The target is the bacterial HAD-hydrolase YfnB.

Target sequence: MPAIRLVLLDAGGTLTVGVPPREERLRRACEHFGLAPVPDFATAREGLRAVERFFIAAAQEGQMLDRETVREAVQTMLRAMGVFGKLDDPALLWDFVETQYETETLMDGAVETLTVLRRQGYRLAIASNAPPTYTQRLNALGLTDLVDAIFLSDVVGYAKPDPRFFRFILEQMEVVPDETVHVGNSFWHDVIGAQRAGIVPVFFDWREVLPDCPCPRITALAQLPSLLVTLAP

Starting nanobody sequence: EVQLVESGGGLVQAGGSLGLSCSASGLTIRYKDMGWYRQAPGKQREFVARIDSRGIPDYADTVKGRFTISRDNAKNTVYLQMNSLKPEDTAVYYCSSQDPYYERYWGQGTLVTVSS

All structures and binding effects described here, however plausible, are computed predictions and have not been measured.

Does binding survive L27A/D33W/R54T intact? In the starting binder, L27 in CDR1 rests against target R67, while D33 in CDR1 and R54 in CDR2 only graze target T99 and Y101, respectively.

Prediction: No, it weakens sharply, and the starting design stays. The variant has no reliable placement on the target, so its contacts cannot show which mutation is responsible.

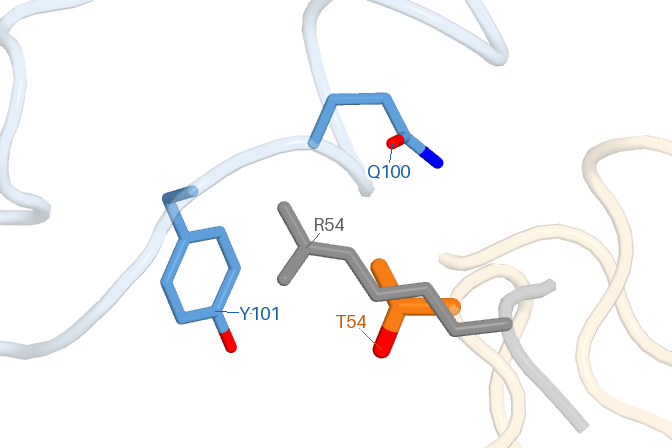
R54T beside target Q100 and Y101, with the old side chain in gray, the new one in orange and target residues in blue. Only one of the repeated predictions is pictured each time, with dashes for its possible hydrogen bonds; the text follows the consensus of the predictions, so the two can differ.

Is D99S harmful or helpful to the complex? Binder D99, in CDR3, sits near target D95, another negative charge.

Prediction: Helpful, and D99S is carried forward. The serine hydrogen-bonds to target E98, and binder Y31 gains a contact with target Q100. A small, neutral hydroxyl probably suits this acidic patch because it replaces repulsion with a hydrogen bond.

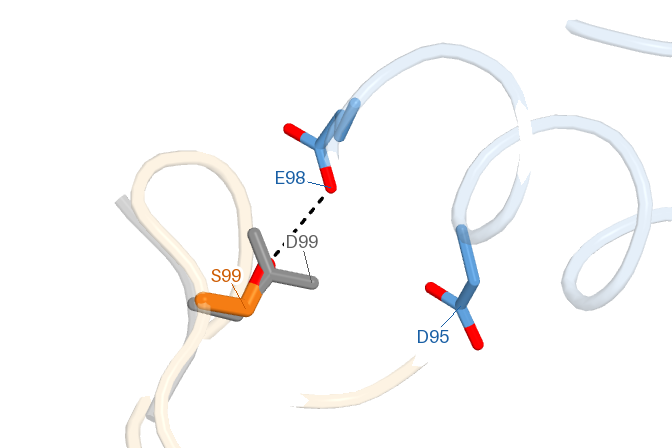
D99S with target D95 and E98.

What is the binding outcome of D58M? Binder D58, in CDR2, lies against target T133.

Prediction: A large reduction from the best design so far. No dependable bound structure emerges, so the reason is uncertain. A short polar side chain may suit the threonine better than a long, nonpolar methionine.

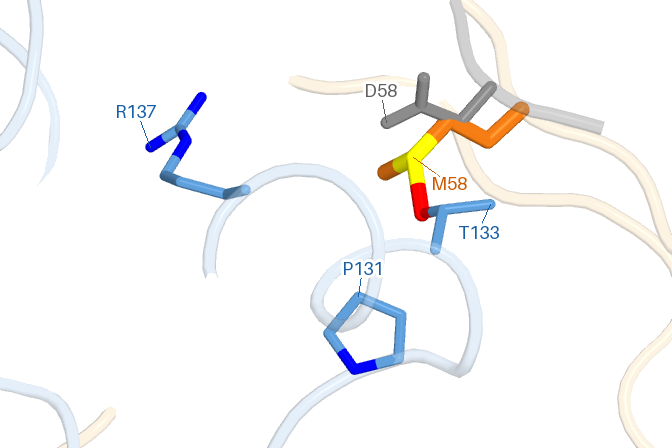
D58M near target P131, T133 and R137.

Which way does the computed affinity move with P100G? Binder P100, in CDR3, touches target E98 and makes a backbone hydrogen bond to target H189.

Prediction: Downward, so the proline stays. Glycine holds no steady contact, though binder Y101 picks up a backbone bond to target H189. Binder E103 leaves target M64 for a salt bridge with target R67, close to the like charge of target D95, and binder Y31 and K32 lose some packing. Glycine's flexibility probably lets the loop rearrange.

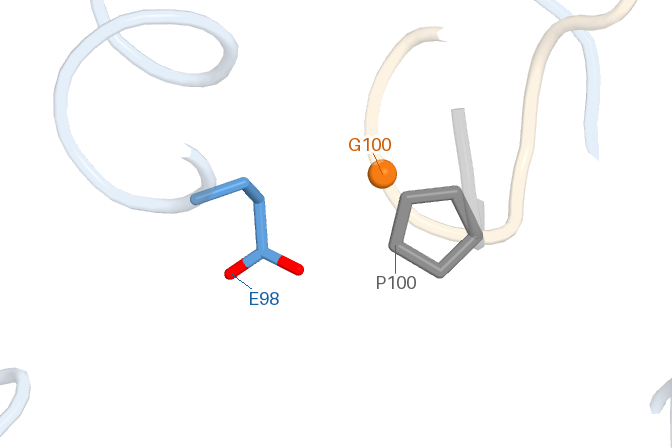
P100G next to target E98.

Is the Y102F/E103M variant predicted to bind better or worse than the best design so far? In CDR3, Y102 packs against target D66 and V70 and hydrogen-bonds to target D95, while binder E103 touches target M64.

Prediction: Far worse, with no trustworthy model of the complex. Phenylalanine lacks tyrosine's hydroxyl, so losing the bond to target D95 is a plausible cause, but the two mutations cannot be judged separately.

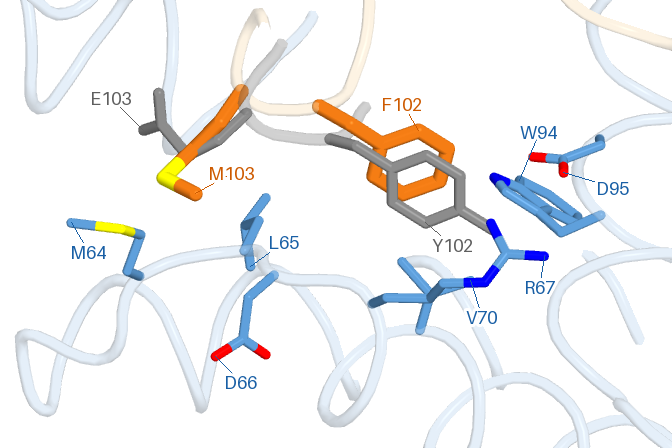
Y102F/E103M among target M64, L65, D66, R67, V70, W94 and D95.

Does binding come through S99R/Y105W intact? Both positions are in CDR3, where S99 hydrogen-bonds to target E98 and Y105 only brushes target R67.

Prediction: No, it weakens greatly, and the binder cannot be placed with confidence. Arginine might seem a good match for an acidic patch, but it may be too large for the serine's site. The bulkier tryptophan could also be to blame.

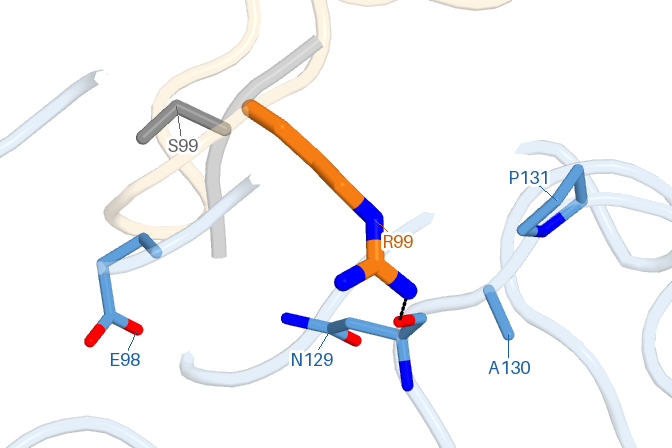
S99R with target E98, N129, A130 and P131.

Does Y59H harm or help the complex? Binder Y59, in CDR2, makes only glancing contact with target T133.

Prediction: Neither; it is roughly neutral and is not kept. Histidine touches target T133 just as lightly, and elsewhere binder Y101 gains packing against target W94. Position 59 seems too peripheral for this exchange to matter.

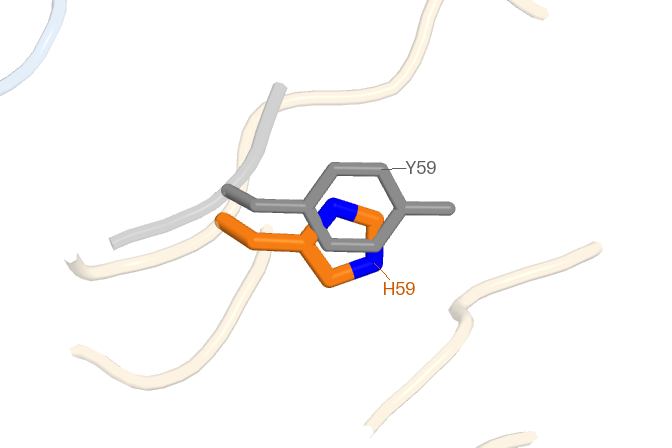
Y59H, with no target residue close enough to be drawn.

What happens to binding with S53A/R54K/R104D? In CDR2, S53 hydrogen-bonds to target Q100, and R54 to the backbone of target Y101. In CDR3, R104 forms a salt bridge with target D154.

Prediction: An improvement, and all three mutations join D99S. Binder A53 packs against target T99, binder K54 keeps the backbone bond, and binder D104 has no stable partner. Binder Y101 and E103 gain packing against target W94 and D66, respectively. The added packing may outweigh the lost hydrogen bond and salt bridge, although no single mutation can be credited.

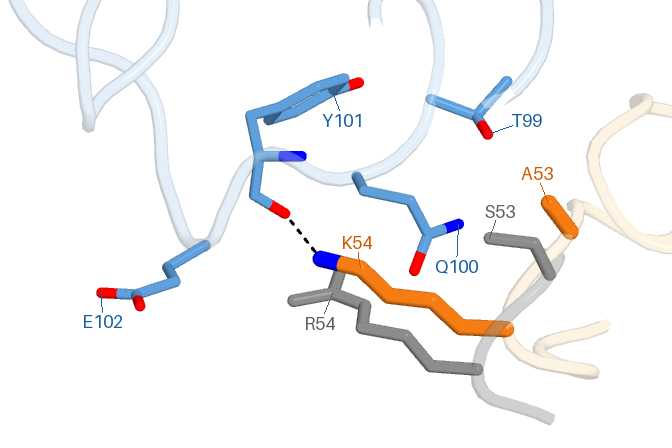
S53A/R54K beside target T99, Q100, Y101 and E102.

In which direction does L27D move the predicted affinity? Binder L27, in CDR1, leans on target R67.

Prediction: Downward. The aspartate forms a salt bridge with target R67 and touches target L92, but it also lies near the acidic target residues D89 and D95. Binder K32 loses its salt bridge to target D95, and binder Y31 its contact with target L92. The new charge pair apparently fails to repay the repulsion and disruption around it.

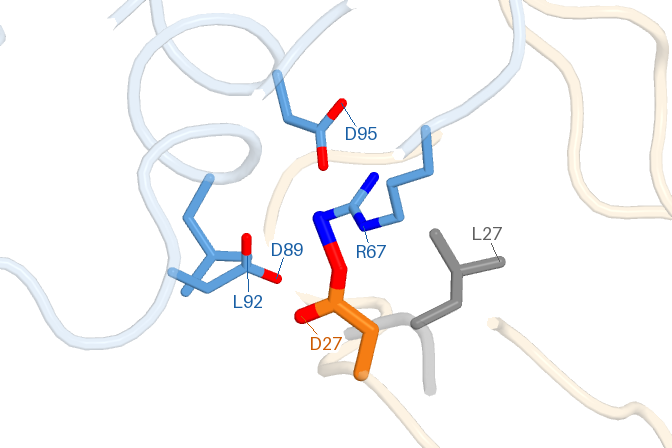
L27D among target R67, D89, L92 and D95.

Is Y105K expected to leave binding better or worse? In the best design so far, Y105 in CDR3 hydrogen-bonds to the backbone of target R67.

Prediction: Worse. Lysine finds no lasting contact, and binder E103 no longer packs against target D66. The tyrosine probably helps hold this end of CDR3 in place, a job for which a flexible, positive side chain near an arginine is poorly suited.

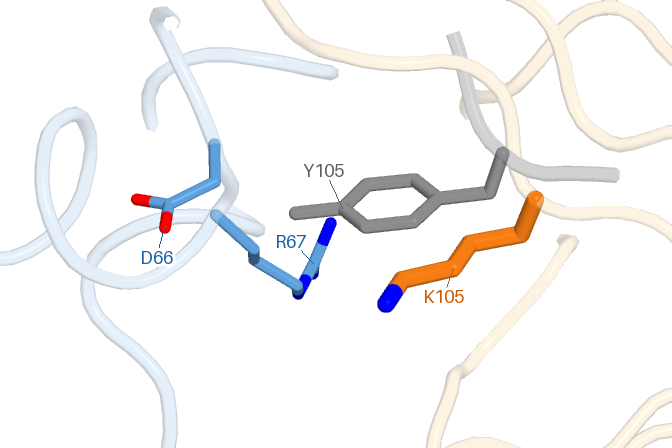
Y105K near target D66 and R67.

Does binding survive T28S/Y101W? Binder T28, in CDR1, touches target L92, and binder Y101, in CDR3, nestles against target F55, W94 and E98.

Prediction: Yes, about unchanged, and neither mutation is adopted. Tryptophan keeps the same packing partners and adds a hydrogen bond to target E98, while serine scarcely reaches target L92. Both changes may be tolerated, or a gain at one site may offset a loss at the other.

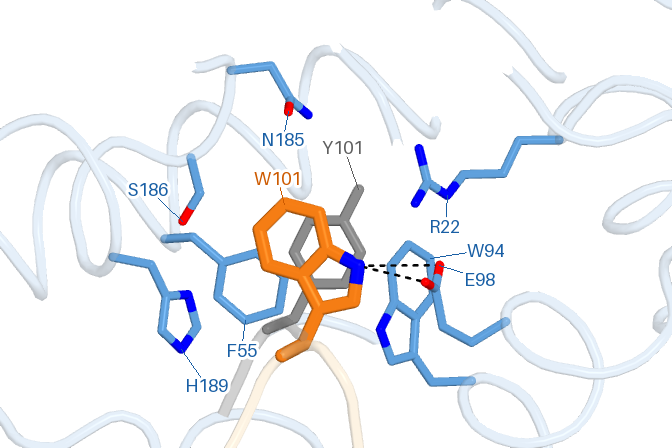
Y101W with target R22, F55, W94, E98 and H189.

Is Y31S/R50S helpful or harmful to the complex? Binder Y31, in CDR1, hydrogen-bonds to target H32, makes a backbone bond to target T99, and packs against target F33, L92, D95, F96 and Q100. Binder R50, in CDR2, rests on target P131.

Prediction: Very harmful, leaving no convincing bound arrangement. Serine is probably too small to fill the tyrosine's partly aromatic pocket, though shortening binder R50 may also contribute.

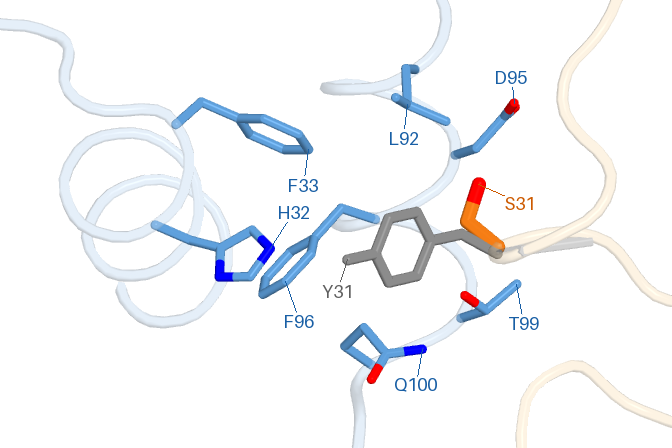
Y31S laid onto the earlier design's pose, among target H32, F33, L92, D95, F96, T99 and Q100.

What does P100D/E103Y do to binding? In CDR3, P100 makes a backbone hydrogen bond to target H189. Binder E103 lies against target M64 and D66 and pairs backbone to backbone with target L65.

Prediction: It improves, and both mutations are carried forward. Binder D100 makes a backbone bond to target E98, despite their like charges, and binder Y103 keeps the glutamate's contacts. Binder Y105 now packs against target R67, and binder K32 is no longer close to that positive charge. Tyrosine may suit target M64 and D66 by offering a broad surface without a negative charge, but its effect is not isolated.

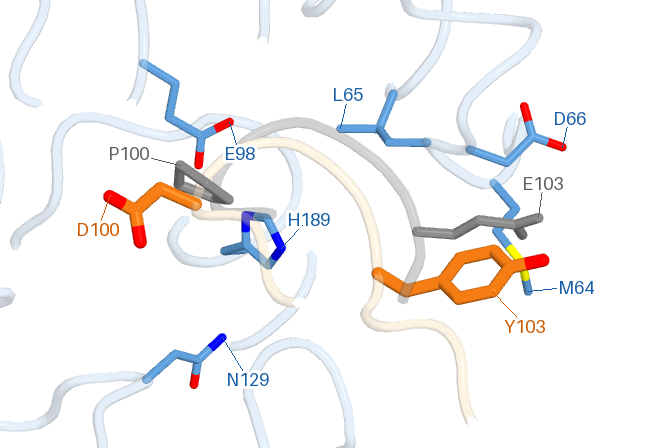
P100D/E103Y with target M64, L65, D66, E98, N129 and H189.

Where does the modelled affinity go with Y31N/S99H? Binder Y31 bonds to target H32 and T99 and packs among target L92, D95, F96 and Q100. Binder S99 hydrogen-bonds to target E98.

Prediction: Steeply downward, and the new contacts cannot be reliably modelled. Asparagine removes the aromatic ring from CDR1, while histidine adds bulk in CDR3. Either could spoil the fit.

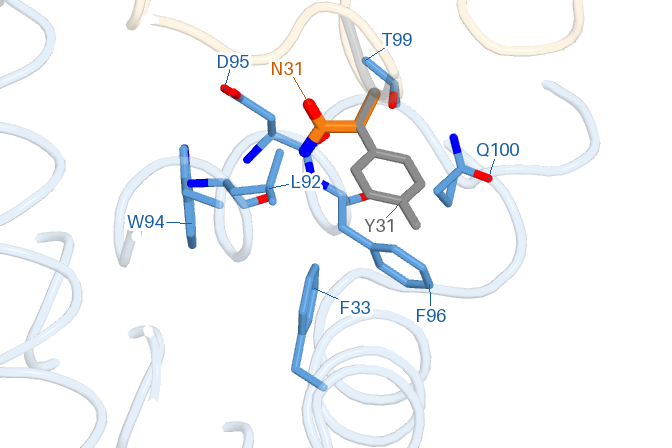
Y31N laid onto the earlier design's pose, near target F33, L92, D95, F96, T99 and Q100.

Is predicted binding better or worse with K32V/S99N/D100G than in the best design so far? Binder K32, in CDR1, packs against target D95 and forms a salt bridge with it. Binder S99 and D100 both hydrogen-bond to target E98, the latter by a backbone bond.

Prediction: Worse. Valine still touches target D95 but cannot pair with its charge, and asparagine bonds to target D95 in place of E98. Glycine only skims target H189, and binder Y101 loses a hydrogen bond to target R22. The missing salt bridge and a looser CDR3 are both plausible causes.

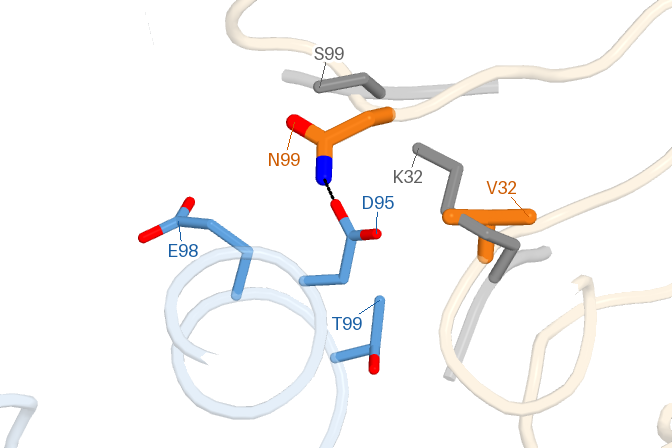
K32V/S99N beside target D95, E98 and T99.

Does binding withstand G26N/Y31K? In CDR1, G26 lightly touches target R67 and R71. Binder Y31 occupies its pocket by target L92 and F96, bonded to target H32 and T99.

Prediction: No, it weakens severely, with no clear position for the binder. A charged, flexible lysine is probably a poor substitute for the ring in that pocket, although replacing the glycine could also strain the loop.

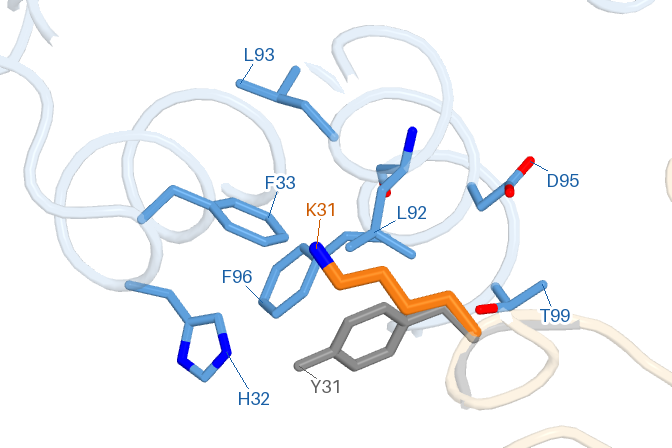
Y31K laid onto the earlier design's pose, with target H32, F33, L92, D95, F96 and T99.

Is L27Q/D100R/Y102H harmful or helpful? Binder L27 touches target R67, and binder D100 has a backbone bond to target E98. Binder Y102 packs against target L65, D66 and V70 and hydrogen-bonds to target R67 and D95.

Prediction: Very harmful. Glutamine still touches target R67, and arginine bonds to the backbone of target G12 but approaches the positive target R22. Histidine retains only the contact with target V70. Binder K32 is again near target R67, and binder Y31 loses touch with target L92. Lost tyrosine contacts and added repulsion probably share the blame.

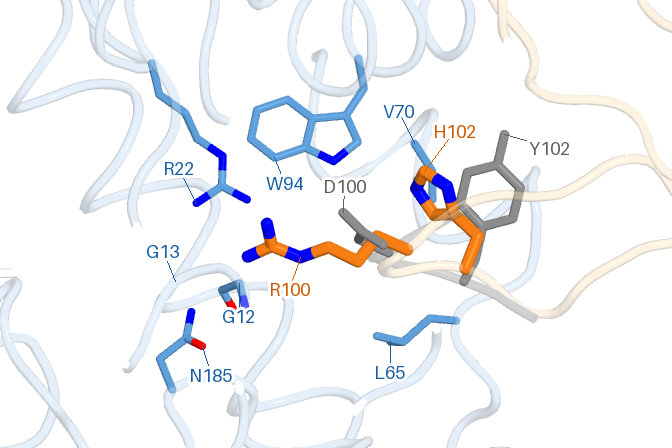
D100R/Y102H among target G12, G13, R22, L65, V70, W94 and N185.

The best design overall carries S53A/R54K/D99S/P100D/E103Y/R104D. It is predicted to bind far better than the starting nanobody, and its interface is modelled with confidence.

Final sequence: EVQLVESGGGLVQAGGSLGLSCSASGLTIRYKDMGWYRQAPGKQREFVARIDAKGIPDYADTVKGRFTISRDNAKNTVYLQMNSLKPEDTAVYYCSSQSDYYYDYWGQGTLVTVSS

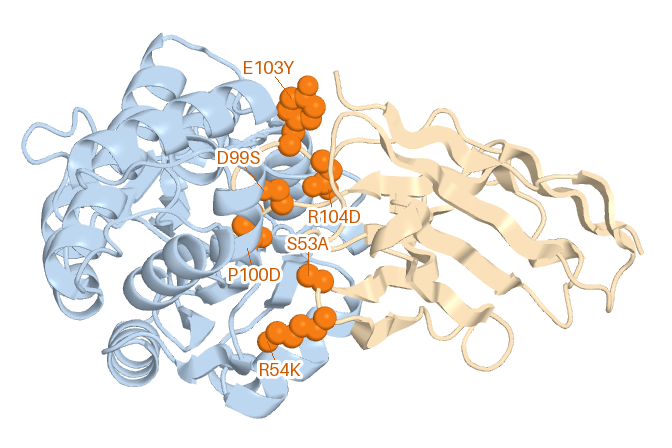
The whole final complex, with the target in pale blue, the binder in pale orange and side chains that differ from the start as orange spheres.

The predictions favor a binder that meets YfnB with aromatic side chains able to hydrogen-bond. Binder Y31 sits by target H32, L92 and F96, and binder Y101 by target F55 and W94, where tryptophan also appears acceptable. Binder Y102, Y103 and Y105 cover the target stretch from M64 to V70.

Around the acidic target residues D95 and E98, the favored binder has a positive K32 and a small, neutral S99. It also keeps a nonpolar L27 against target R67 and a short, polar D58 against target T133, while its framework residues Y37 and F47 meet target D154. S53A/R54K/R104D and P100D/E103Y are supported only as sets.

The predictions argue against aspartate at binder position 27, methionine at 58, glycine at 100 and lysine at 105. Replacing Y31 or Y102, or putting arginine, histidine or asparagine at 99, also looks risky, though each was tried only alongside other mutations. Any added charge needs to suit the whole neighborhood, since a new salt bridge can come with weaker predicted binding.